# Designing an antibody Fv against a Brevibacillus phage ABA sandwich domain-containing protein

Target sequence: MTEQQIVLTLATKIMGWKRYGETDFWYGDNGNLFDSSLWNPLQNIADAWMIMEKIKDTDIGDDFDDIMDHFNLTQITPEKIGRTVYCLTQR

Starting design, numbered sequentially along each chain: VH: EVQLVESGGGLVQPGGSLRLSCAASGFTYSNYLMHWVRQAPGKGLEWVAYIVSSSGSSYYADSVKGRFTISADTSKNTAYLQMNSLRAEDTAVYYCARLNIVDSPPPPNFLYWGQGTLVTVSS VL: DIQMTQSPSSLSASVGDRVTITCRASQSDDIAVAWYQQKPGKAPKLLIYSDTKLASGVPSRFSGSRSGTDFTLTISSLQPEDFATYYCQQYLSDPQTFGQGTKVEIK

Computed backbone of the complex, before any changes:
Amino acid sequence: MTEQQIVLTLATKIMGWKRYGETDFWYGDNGNLFDSSLWNPLQNIADAWMIMEKIKDTDIGDDFDDIMDHFNLTQITPEKIGRTVYCLTQR
Amino acid sequence: EVQLVESGGGLVQPGGSLRLSCAASGFTYSNYLMHWVRQAPGKGLEWVAYIVSSSGSSYYADSVKGRFTISADTSKNTAYLQMNSLRAEDTAVYYCARLNIVDSPPPPNFLYWGQGTLVTVSS
Amino acid sequence: DIQMTQSPSSLSASVGDRVTITCRASQSDDIAVAWYQQKPGKAPKLLIYSDTKLASGVPSRFSGSRSGTDFTLTISSLQPEDFATYYCQQYLSDPQTFGQGTKVEIK
């Protein structure tokens, strides 16, 4: 299970994005077309925040909040956020 | 104001060649996906091809594969459709249409269309 | 390849009528549908993208919906400027494909 596979799962299952044809671009909820290589919630805090906003007020979001309550703010990294949400998608 | 202008259409005999141009102006994004879509007289729309400007990757409809080549010259803000081995069924108005590629998931992106250029393939 | 079967091929309507145009996709996985309006001698104009989303500057009387493989464009109250030909398009699956078109004429 590679970082690329985790990022793909977060993009498709959490963000709801689809690939534009055979290209390397995401087609987003608002019709945006952007390079898939420019989004990585395991490395970028702004990208990780997009995931947290998407799961807000959902069952995954509630479970995520319960898990994250056990960490101090310095332990909450993009990688922790992204891998935690990924694990919750696998149940 | 953004604008796409097609040119290069005209009358050509079967088996001949033409090169269409799609000149873009007013766009602030440097990367894009450019389509060619055609419409035979009195008929519907048919997708022809698209190209990703940054990589040059291109994709074609089966009806034109092997005969048409799409390309982009980013320094001139122009995309091209090289049409070879033309047939009567290639007679159509050819439109270019542009979809901007952005750095991150931003506000809605619109498909922009040119005015079209007529290609007539007739003996 | 995904086929888009559009119906009807033409219809006659009066100003104020509710108009419904349907496209059926041969497969529904991993596609999105756009709707276009085209007037004679003009390029197509985007009305609806991503099945249901209204394009910028398009009047709210236009709406799109999806049920399985059936996609619908609705004009709630037809206006004089709405007499045109309408096309559906599936995209996100290559090759991209259009429906055959629906001509909306004045009764």
């Amino acid at each position: 299970m590679t970082e690329q596979q985790i990022v793909l799962t977060l993009a498709t299952k959490i963000m709801g994005w689809k690939r534009y044809g055979e290209t390397d671009f995401w087609y987003g909820d608002n019709g945006n077309l952007f390079d898939s290589s420019l989004w990585n919630p395991l490395q970028n805090i702004a990208d990780a925040w997009m995931i947290m906003e998407k799961i807000k007020d959902t069952d995954i979001g509630d479970d995520f909040d319960d898990i994250m309550d056990h960490f101090n703010l310095t332990q909450i990294t993009p990688e922790k956020i992204g891998r935690t949400v990924y694990c919750l998608t696998q149940r | 104001e953004v604008q796409l202008v097609e040119s290069g259409g005209g009358l050509v005999q079967p088996g001949g060649s033409l090169r269409l141009s799609c000149a873009a102006s007013g766009f602030t994004y440097s990367n894009y996906l450019m389509h060619w879509v055609r419409q035979a007289p009195g008929k519907g729309l048919e997708w022809v091809a698209y190209i990703v400007s940054s990589s040059g990757s291109s994709y074609y409809a089966d009806s034109v594969k092997g005969r048409f080549t799409i390309s982009a010259d980013t320094s001139k803000n122009t995309a091209y459709l090289q049409m070879n081995s033309l047939r009567a069924e290639d007679t159509a108005v050819y439109y270019c249409a542009r979809l901007n590629i952005v750095d991150s998931p931003p506000p809605p992106n619109f498909l922009y269309w040119g005015q079209g250029t007529l290609v007539t393939v007739s003996s | 390849d995904i086929q888009m079967t559009q119906s009807p091929s033409s219809l006659s309507a009066s100003v104020g009528d509710r108009v419904t145009i349907t496209c059926r996709a041969s497969q529904s996985d991993d596609i999105a549908v756009a709707w276009y309006q085209q007037k004679p001698g003009k390029a197509p104009k985007l009305l609806i993208y991503s099945d249901t989303k209204l394009a910028s500057g398009v009047p709210s009387r236009f709406s799109g919906s999806r049920s399985g493989t059936d996609f619908t464009l609705t004009i709630s109250s037809l206006q004089p400027e709405d007499f045109a030909t309408y096309y559906c398009q599936q995209y996100l699956s290559d090759p991209q494909t259009f429906g055959q078109g629906t001509k909306v004429e004045i009764k």

All structures and outcomes here are computed predictions, with no laboratory measurement behind them.

## Around target Tyr20, Tyr27 and Leu33

Problem 1. VH Leu33 rests against target Tyr20 and Leu33, and VH Val102 shares a backbone hydrogen bond with target Leu33. Could VH L33N/V102S weaken the interaction?

Solution. Yes, it is predicted to weaken it greatly, and no reliable pose emerges. Both edits trade hydrophobic side chains for polar ones, which may suit this patch poorly, but their effects cannot be separated. Only improvements are kept, so the start remains the working design.

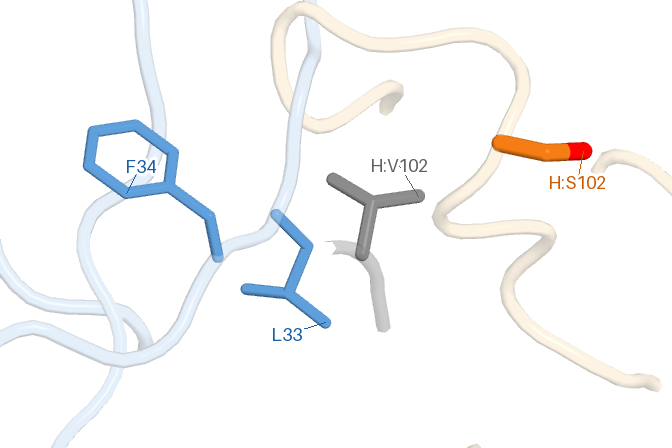
VH V102S, overlaid on the earlier pose, is shown with target Leu33 and Phe34 (old side chain gray, new orange, target blue). In every panel, a dashed line is a polar contact in that particular model; some don't hold up in repeat predictions, and the text doesn't count them.

Problem 2. VL Tyr49, a framework residue, lies against target Asn30 and Gly31. Is VL Y49W deleterious to binding?

Solution. Yes, the prediction is strongly deleterious. The complex cannot be placed with confidence, but the larger indole may not fit against this turn of the target.

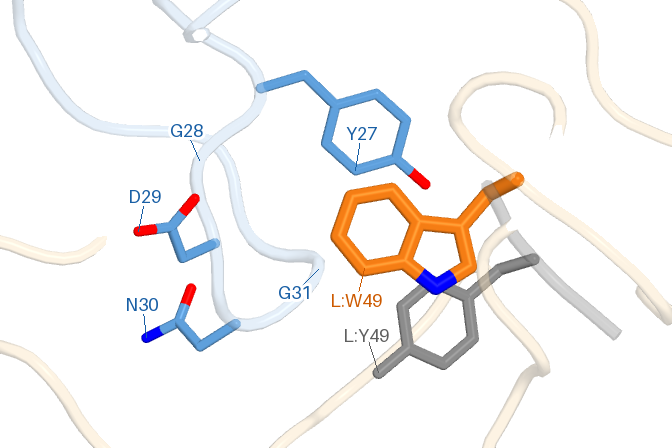
VL Y49W is shown with target Tyr27 through Gly31.

Problem 3. VH Tyr50 in CDR-H2 contacts target Tyr20 and Thr23, and VL Asp30 in CDR-L1 grazes target Lys18. VL Tyr91 in CDR-L3 both packs against and hydrogen-bonds to target Tyr27. Is binding worse or better with VH Y50F and VL D30N/Y91K?

Solution. Worse, as modelled, and the pose is uncertain. Losing the aromatic partner of target Tyr27 is one plausible cause, although any of the three edits could contribute.

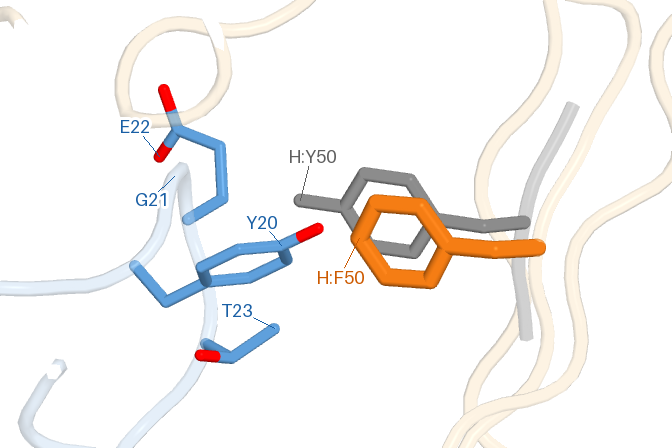
VH Y50F is shown with target Tyr20 through Thr23.

Problem 4. VL Leu92 in CDR-L3 nestles among target Lys18, Tyr20 and Tyr27, and its backbone bonds to that of target Gly21. How does VL L92D change affinity?

Solution. It sharply lowers predicted affinity, leaving no dependable pose. Despite the nearby lysine, a short carboxylate is probably a poor substitute for leucine against two aromatic rings.

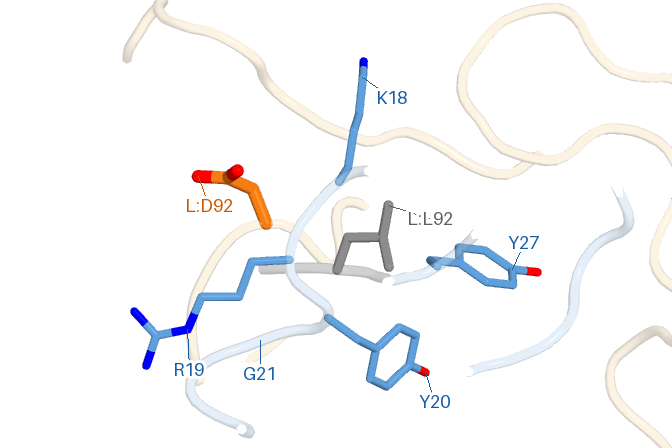
VL L92D is shown with target Lys18, Tyr20, Gly21 and Tyr27.

Problem 5. VH Asn100 in CDR-H3 only brushes target Leu33, while VL Tyr49 covers target Asn30 and Gly31. Could VH N100L with VL Y49Q weaken the interaction?

Solution. Yes, it is expected to. VH Leu100 makes a backbone hydrogen bond with target Leu33, and VL Gln49 bonds to the backbone of target Asp29. VH Pro106 and Phe110 gain contacts around target Asn30, but VH Pro105 leaves target Met50. The new bonds may not repay the lost packing, though neither edit is tested alone.

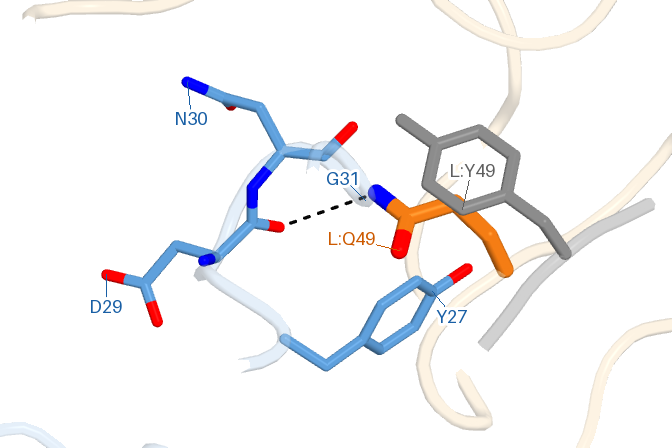
VL Y49Q is shown with target Tyr27, Asp29, Asn30 and Gly31.

Problem 6. VL Leu92 sits against target Lys18, Tyr20 and Tyr27. Is VL L92Y deleterious to binding?

Solution. Yes, it is predicted to be, though less so than aspartate. No trustworthy pose results. Tyrosine may retain some of leucine's nonpolar character while being too bulky for the site.

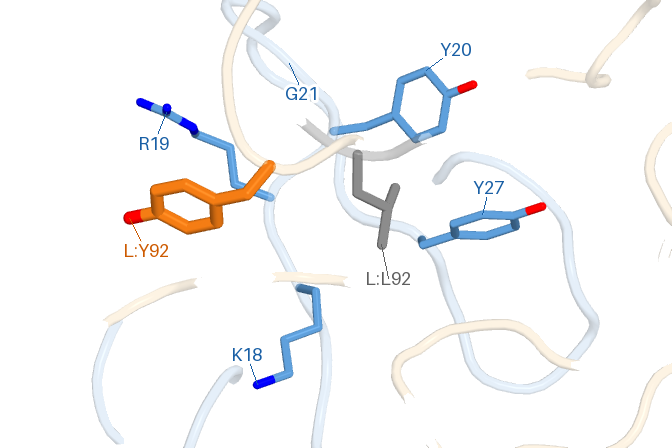
VL L92Y is shown with target Lys18, Tyr20, Gly21 and Tyr27.

## The target loops at Asp29 and Glu22

Problem 7. VH Asn100 lightly touches target Leu33, and VL Ser50 in CDR-L2 just reaches target Tyr27 and Asp29. Is binding worse or better with VH N100E and VL S50N?

Solution. Better, by prediction, and both edits enter the working design. VL Asn50 packs against target Tyr27 and hydrogen-bonds to the backbone of target Asp29, while VH Glu100 stays marginal. Other contacts shift: VH Asp103 meets target Phe34, for example, and VH Pro105 loses target Met50. Asparagine's longer reach plausibly helps, but this round cannot divide the credit.

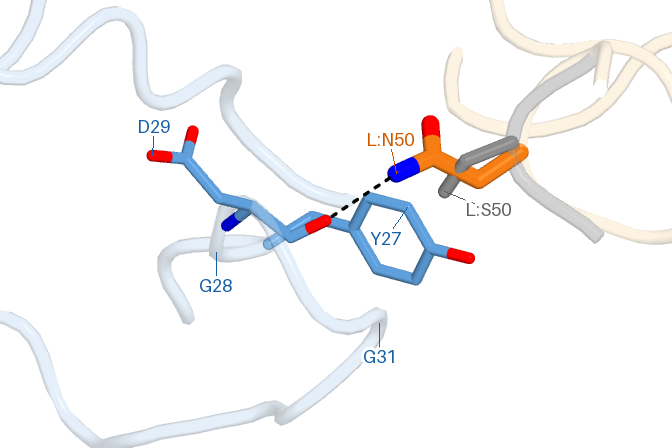
VL S50N is shown with target Tyr27, Gly28, Asp29 and Gly31.

Problem 8. VH Asp103 in CDR-H3 now contacts target Phe34. VL Asp94 in CDR-L3 lies on target Gly21 and Glu22, bonding to the latter's backbone. How does VH D103T with VL D94G change affinity?

Solution. Computed affinity falls steeply, and the pose is unresolved. Glycine has no side chain to hold the target loop and may loosen CDR-L3, although the threonine could also be responsible.

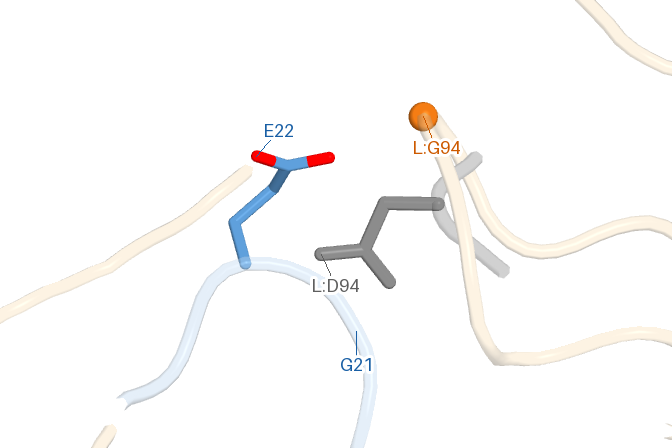
VL D94G is shown with target Gly21 and Glu22.

Problem 9. VH Asp103 touches target Phe34, VL Asn50 engages target Tyr27 and Asp29, and VL Asp94 holds target Gly21 and Glu22. Could VH D103T with VL N50F/D94K weaken the interaction?

Solution. Yes, a large loss is predicted, with no reliable pose. Both VL edits replace hydrogen-bonding partners of the target backbone, which may matter. However, VH D103T also appears in the previous round and could explain both results.

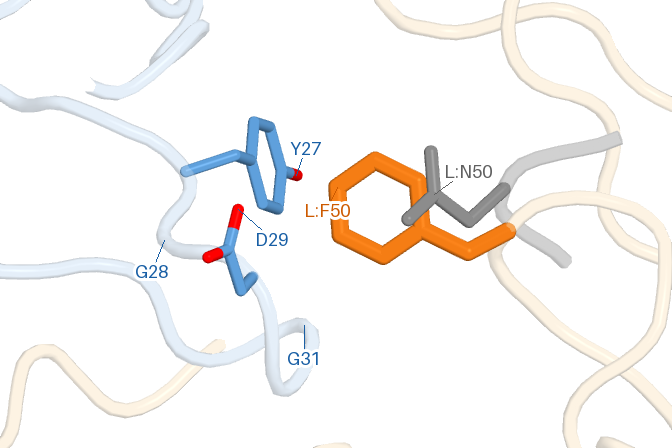
VL N50F is shown with target Tyr27, Gly28, Asp29 and Gly31.

## Target Tyr20 and the strand through Asn32

Problem 10. VL Gln96 in CDR-L3 hydrogen-bonds to target Tyr20. Is VL Q96E deleterious to binding?

Solution. Yes, it is modelled as deleterious here. VL Glu96 keeps the bond, and some packing is gained elsewhere, but VH Tyr59 and VL Asp94 lose contacts with target Glu22, and VH Asp103 leaves target Phe34. The added charge may unsettle its neighbours in this particular design.

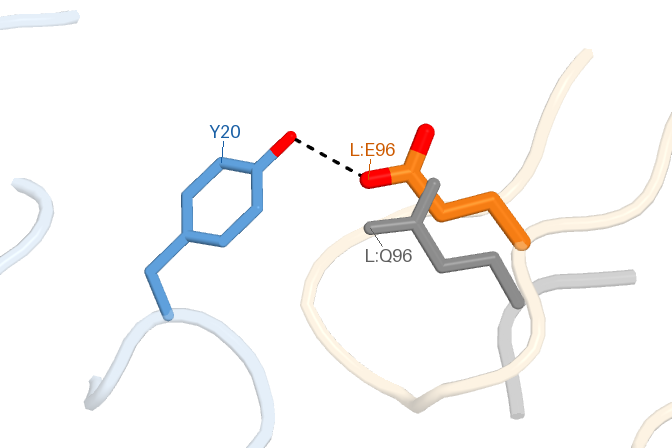
VL Q96E is shown with target Tyr20.

Problem 11. VH Asn109 in CDR-H3 has no lasting contact with the target. Is binding worse or better with VH N109S?

Solution. Predicted binding is worse. VH Ser109 hydrogen-bonds to target Asn32. Elsewhere, VH gains packing on target Trp17, Tyr20 and Leu33 but loses some on Thr23, Asn30 and Phe34. This mixed exchange does not clearly explain the decline.

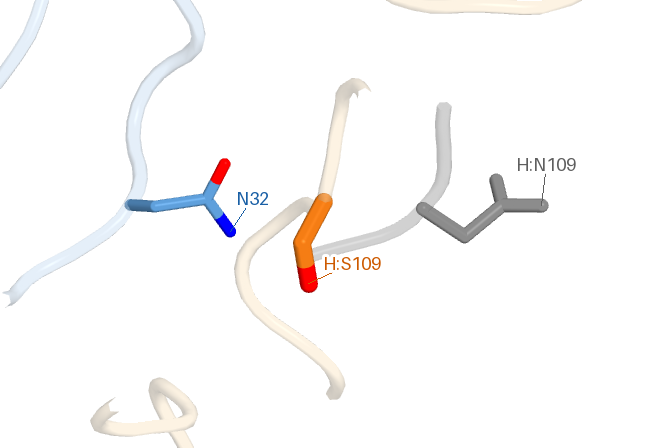
VH N109S is shown with target Asn32, the earlier binder overlaid on the new pose.

Problem 12. VH Tyr59 in CDR-H2 lies on target Glu22 and Thr23 and bonds to the former's backbone. VL Gln96 bonds to target Tyr20. How does VH Y59Q with VL Q96I change affinity?

Solution. It is expected to lower it greatly, and no convincing pose is found. Isoleucine's side chain cannot hydrogen-bond and glutamine lacks tyrosine's ring, so either edit could be costly.

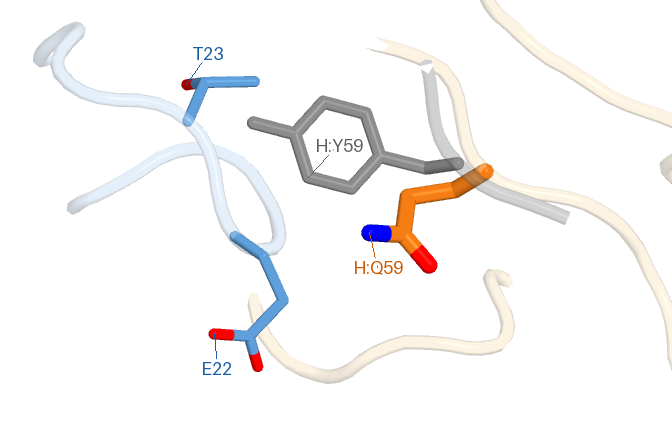
VH Y59Q is shown with target Glu22 and Thr23.

Problem 13. Neither VH Ser54 in CDR-H2 nor VH Asn109 touches the target consistently, while VL Gln96 bonds to target Tyr20. Could VH S54E/N109S with VL Q96E weaken the interaction?

Solution. Unlikely; it is predicted to strengthen it, and all three edits join the working design. VH Ser109 lies against target Asn32 and bonds to the backbone of target Gly31 and Leu33. VL Glu96 keeps its bond, and VH Glu54 makes no stable contact. VH Pro105 gains target Phe34 and Met50, while VH Tyr59, Asp103 and Pro106 give up contacts.

Two of these edits were unfavorable alone, so their value appears to depend on context. The combination may seat CDR-H3 better, but the contacts do not reveal what VH Glu54 adds.

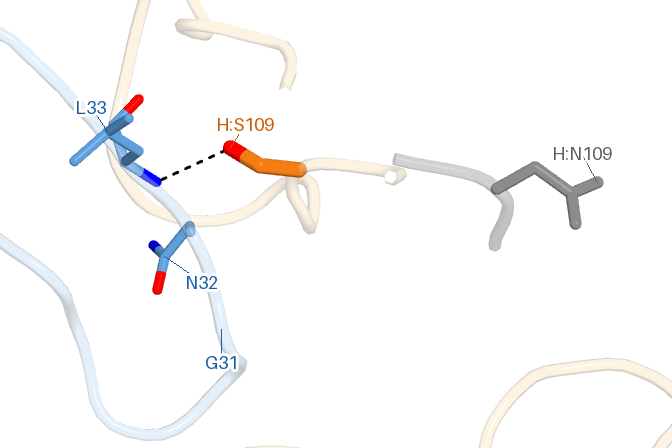
VH N109S is shown with target Gly31, Asn32 and Leu33, the earlier binder overlaid on the new pose.

Problem 14. VH Ser109 runs along target Gly31 to Leu33, and the backbone of VL Ile31 in CDR-L1 bonds to target Lys18. Is VH S109L with VL I31M deleterious to binding?

Solution. Yes, severely so in the prediction, which gives no settled pose. Leucine removes a hydroxyl and may crowd the target strand, though the methionine's part is unknown.

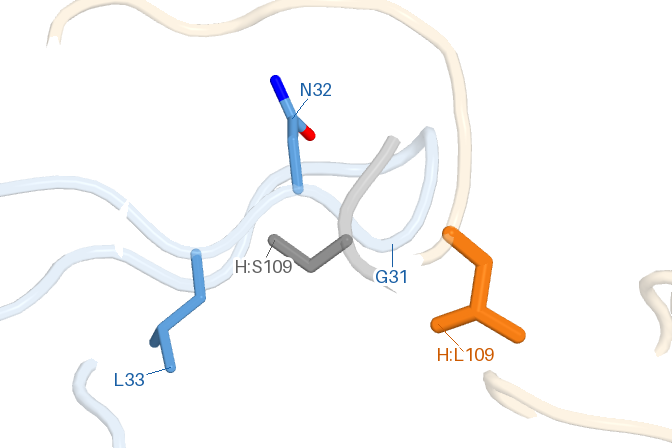
VH S109L, overlaid on the earlier pose, is shown with target Gly31, Asn32 and Leu33.

## CDR-H3 and the turn at target Asn30

Problem 15. VH Pro106 in CDR-H3 hydrogen-bonds through its backbone to target Asn30. Is binding worse or better with VH P106V?

Solution. Better, as computed, and the working design takes the edit. VH Val106 only skims target Asn32, but neighbouring VH Pro105 now reaches target Trp39. Releasing proline's backbone constraint may let the loop settle against that aromatic ring.

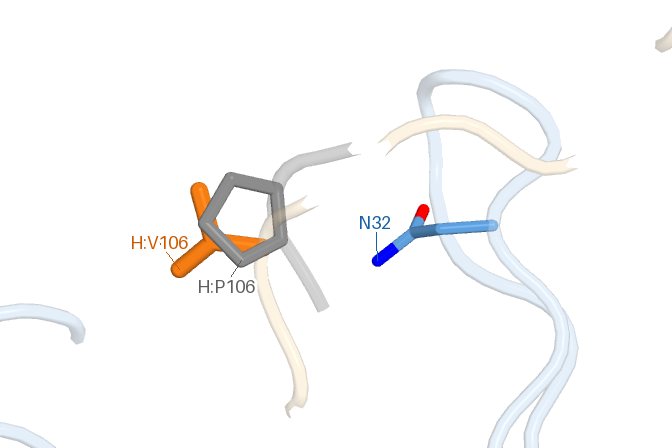
VH P106V is shown with target Asn32.

Problem 16. VH Glu100 makes only glancing contact with target Leu33. How does VH E100N change affinity?

Solution. It lowers predicted affinity, so glutamate stays. Asparagine makes the same faint contact, leaving the preference unexplained.

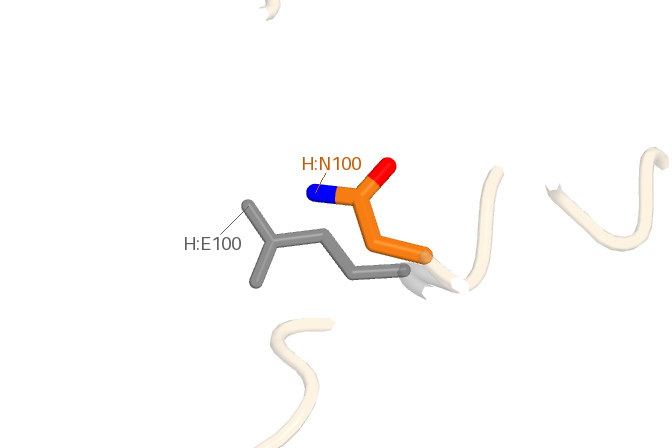
VH E100N is shown, with no target residue near enough to draw.

Problem 17. VH Val52 in CDR-H2 contacts target Phe25, VL Asp30 grazes target Lys18, and VL Tyr49 covers target Asn30 and Gly31. Could VH V52L with VL D30W/Y49L weaken the interaction?

Solution. Yes, it is predicted to weaken it greatly. VH Leu52 adds target Thr23 and VL Trp30 packs against target Thr12 and Lys18, but VL Leu49 scarcely reaches target Tyr27, Asn30 and Gly31. A cost for losing the tyrosine would fit rounds 2 and 5, although the other edits may contribute.

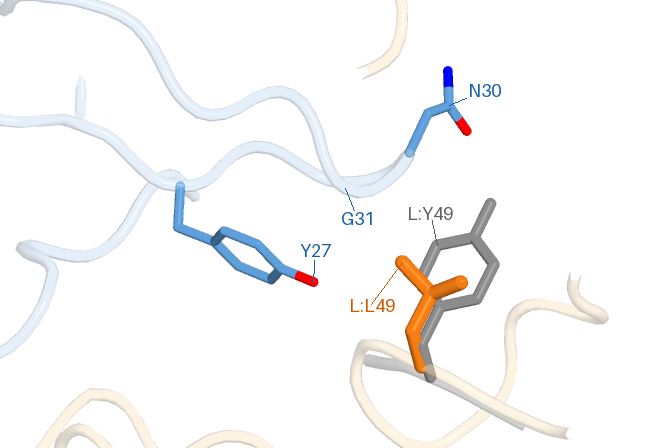
VL Y49L is shown with target Tyr27, Asn30 and Gly31.

Problem 18. VH Ser109 contacts target Asn32 and bonds to the backbone of target Leu33. VL Lys53 in CDR-L2 now only brushes target Asp29 and Asn30. Is VH S109F with VL K53Y deleterious to binding?

Solution. Yes, it is modelled as highly deleterious. VH Phe109 lies against target Tyr27 and Gly31, and VL Tyr53 bonds to the backbone of target Asp29. However, the serine's bond is gone and VH Pro105 loses target Trp39. Bulk at VH 109 may displace the loop, though it is again not tested alone.

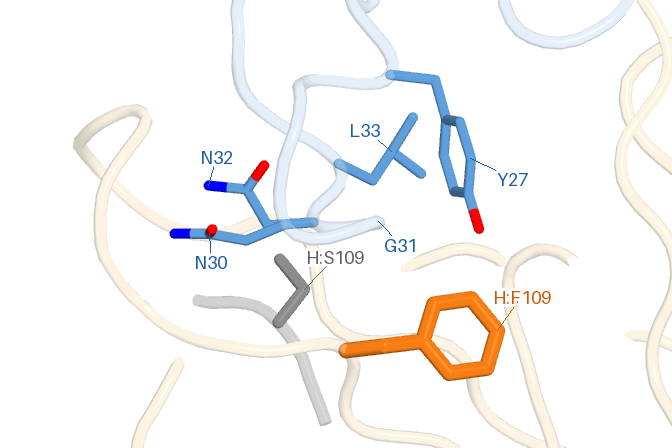
VH S109F is shown with target Tyr27 and Asn30 through Leu33.

## The whole interface

The best design is the working design from round 15, carrying VH S54E/N100E/P106V/N109S and VL S50N/Q96E. It is predicted to bind far better than the start, with a confidently modelled interface.

Final design: VH: EVQLVESGGGLVQPGGSLRLSCAASGFTYSNYLMHWVRQAPGKGLEWVAYIVSESGSSYYADSVKGRFTISADTSKNTAYLQMNSLRAEDTAVYYCARLEIVDSPVPPSFLYWGQGTLVTVSS VL: DIQMTQSPSSLSASVGDRVTITCRASQSDDIAVAWYQQKPGKAPKLLIYNDTKLASGVPSRFSGSRSGTDFTLTISSLQPEDFATYYCQQYLSDPETFGQGTKVEIK

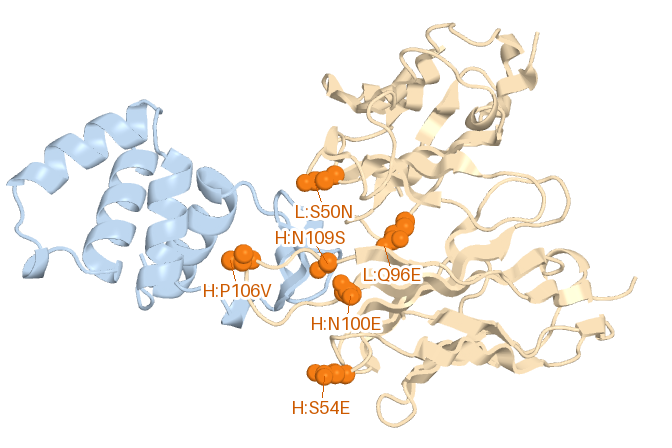
The final complex has the target in pale blue, the binder in pale orange and the side chains that differ from the start as orange spheres.

The predictions favor hydrophobic and aromatic side chains over target Tyr20, Phe25, Tyr27 and Leu33. These come from VH Leu33, Tyr50, Val52, Leu99 and Ile101, and from VL Tyr91 and Leu92. Around them, VL Tyr49 covers target Asn30 and Gly31, and VH Tyr59 covers target Glu22 and Thr23. VH Pro105, with valine beside it, meets target Phe34, Trp39 and Met50.

The favored design also supplies hydrogen bonds: VH His35 and VL Glu96 to target Tyr20, VL Asn50 to the backbone of target Asp29, and the small VH Ser109 and the VH Val102 backbone to that of target Leu33. VH Ser109 and VL Glu96 are favored only as a set with VH Glu54. At VH 100, glutamate is preferred to asparagine despite minimal contact.

The predictions argue against aspartate or tyrosine at VL 92 and tryptophan at VL 49. Less directly, combined edits warn against other replacements of VL Tyr49, bulky side chains at VH 109, and giving up established packing merely to add a hydrogen bond.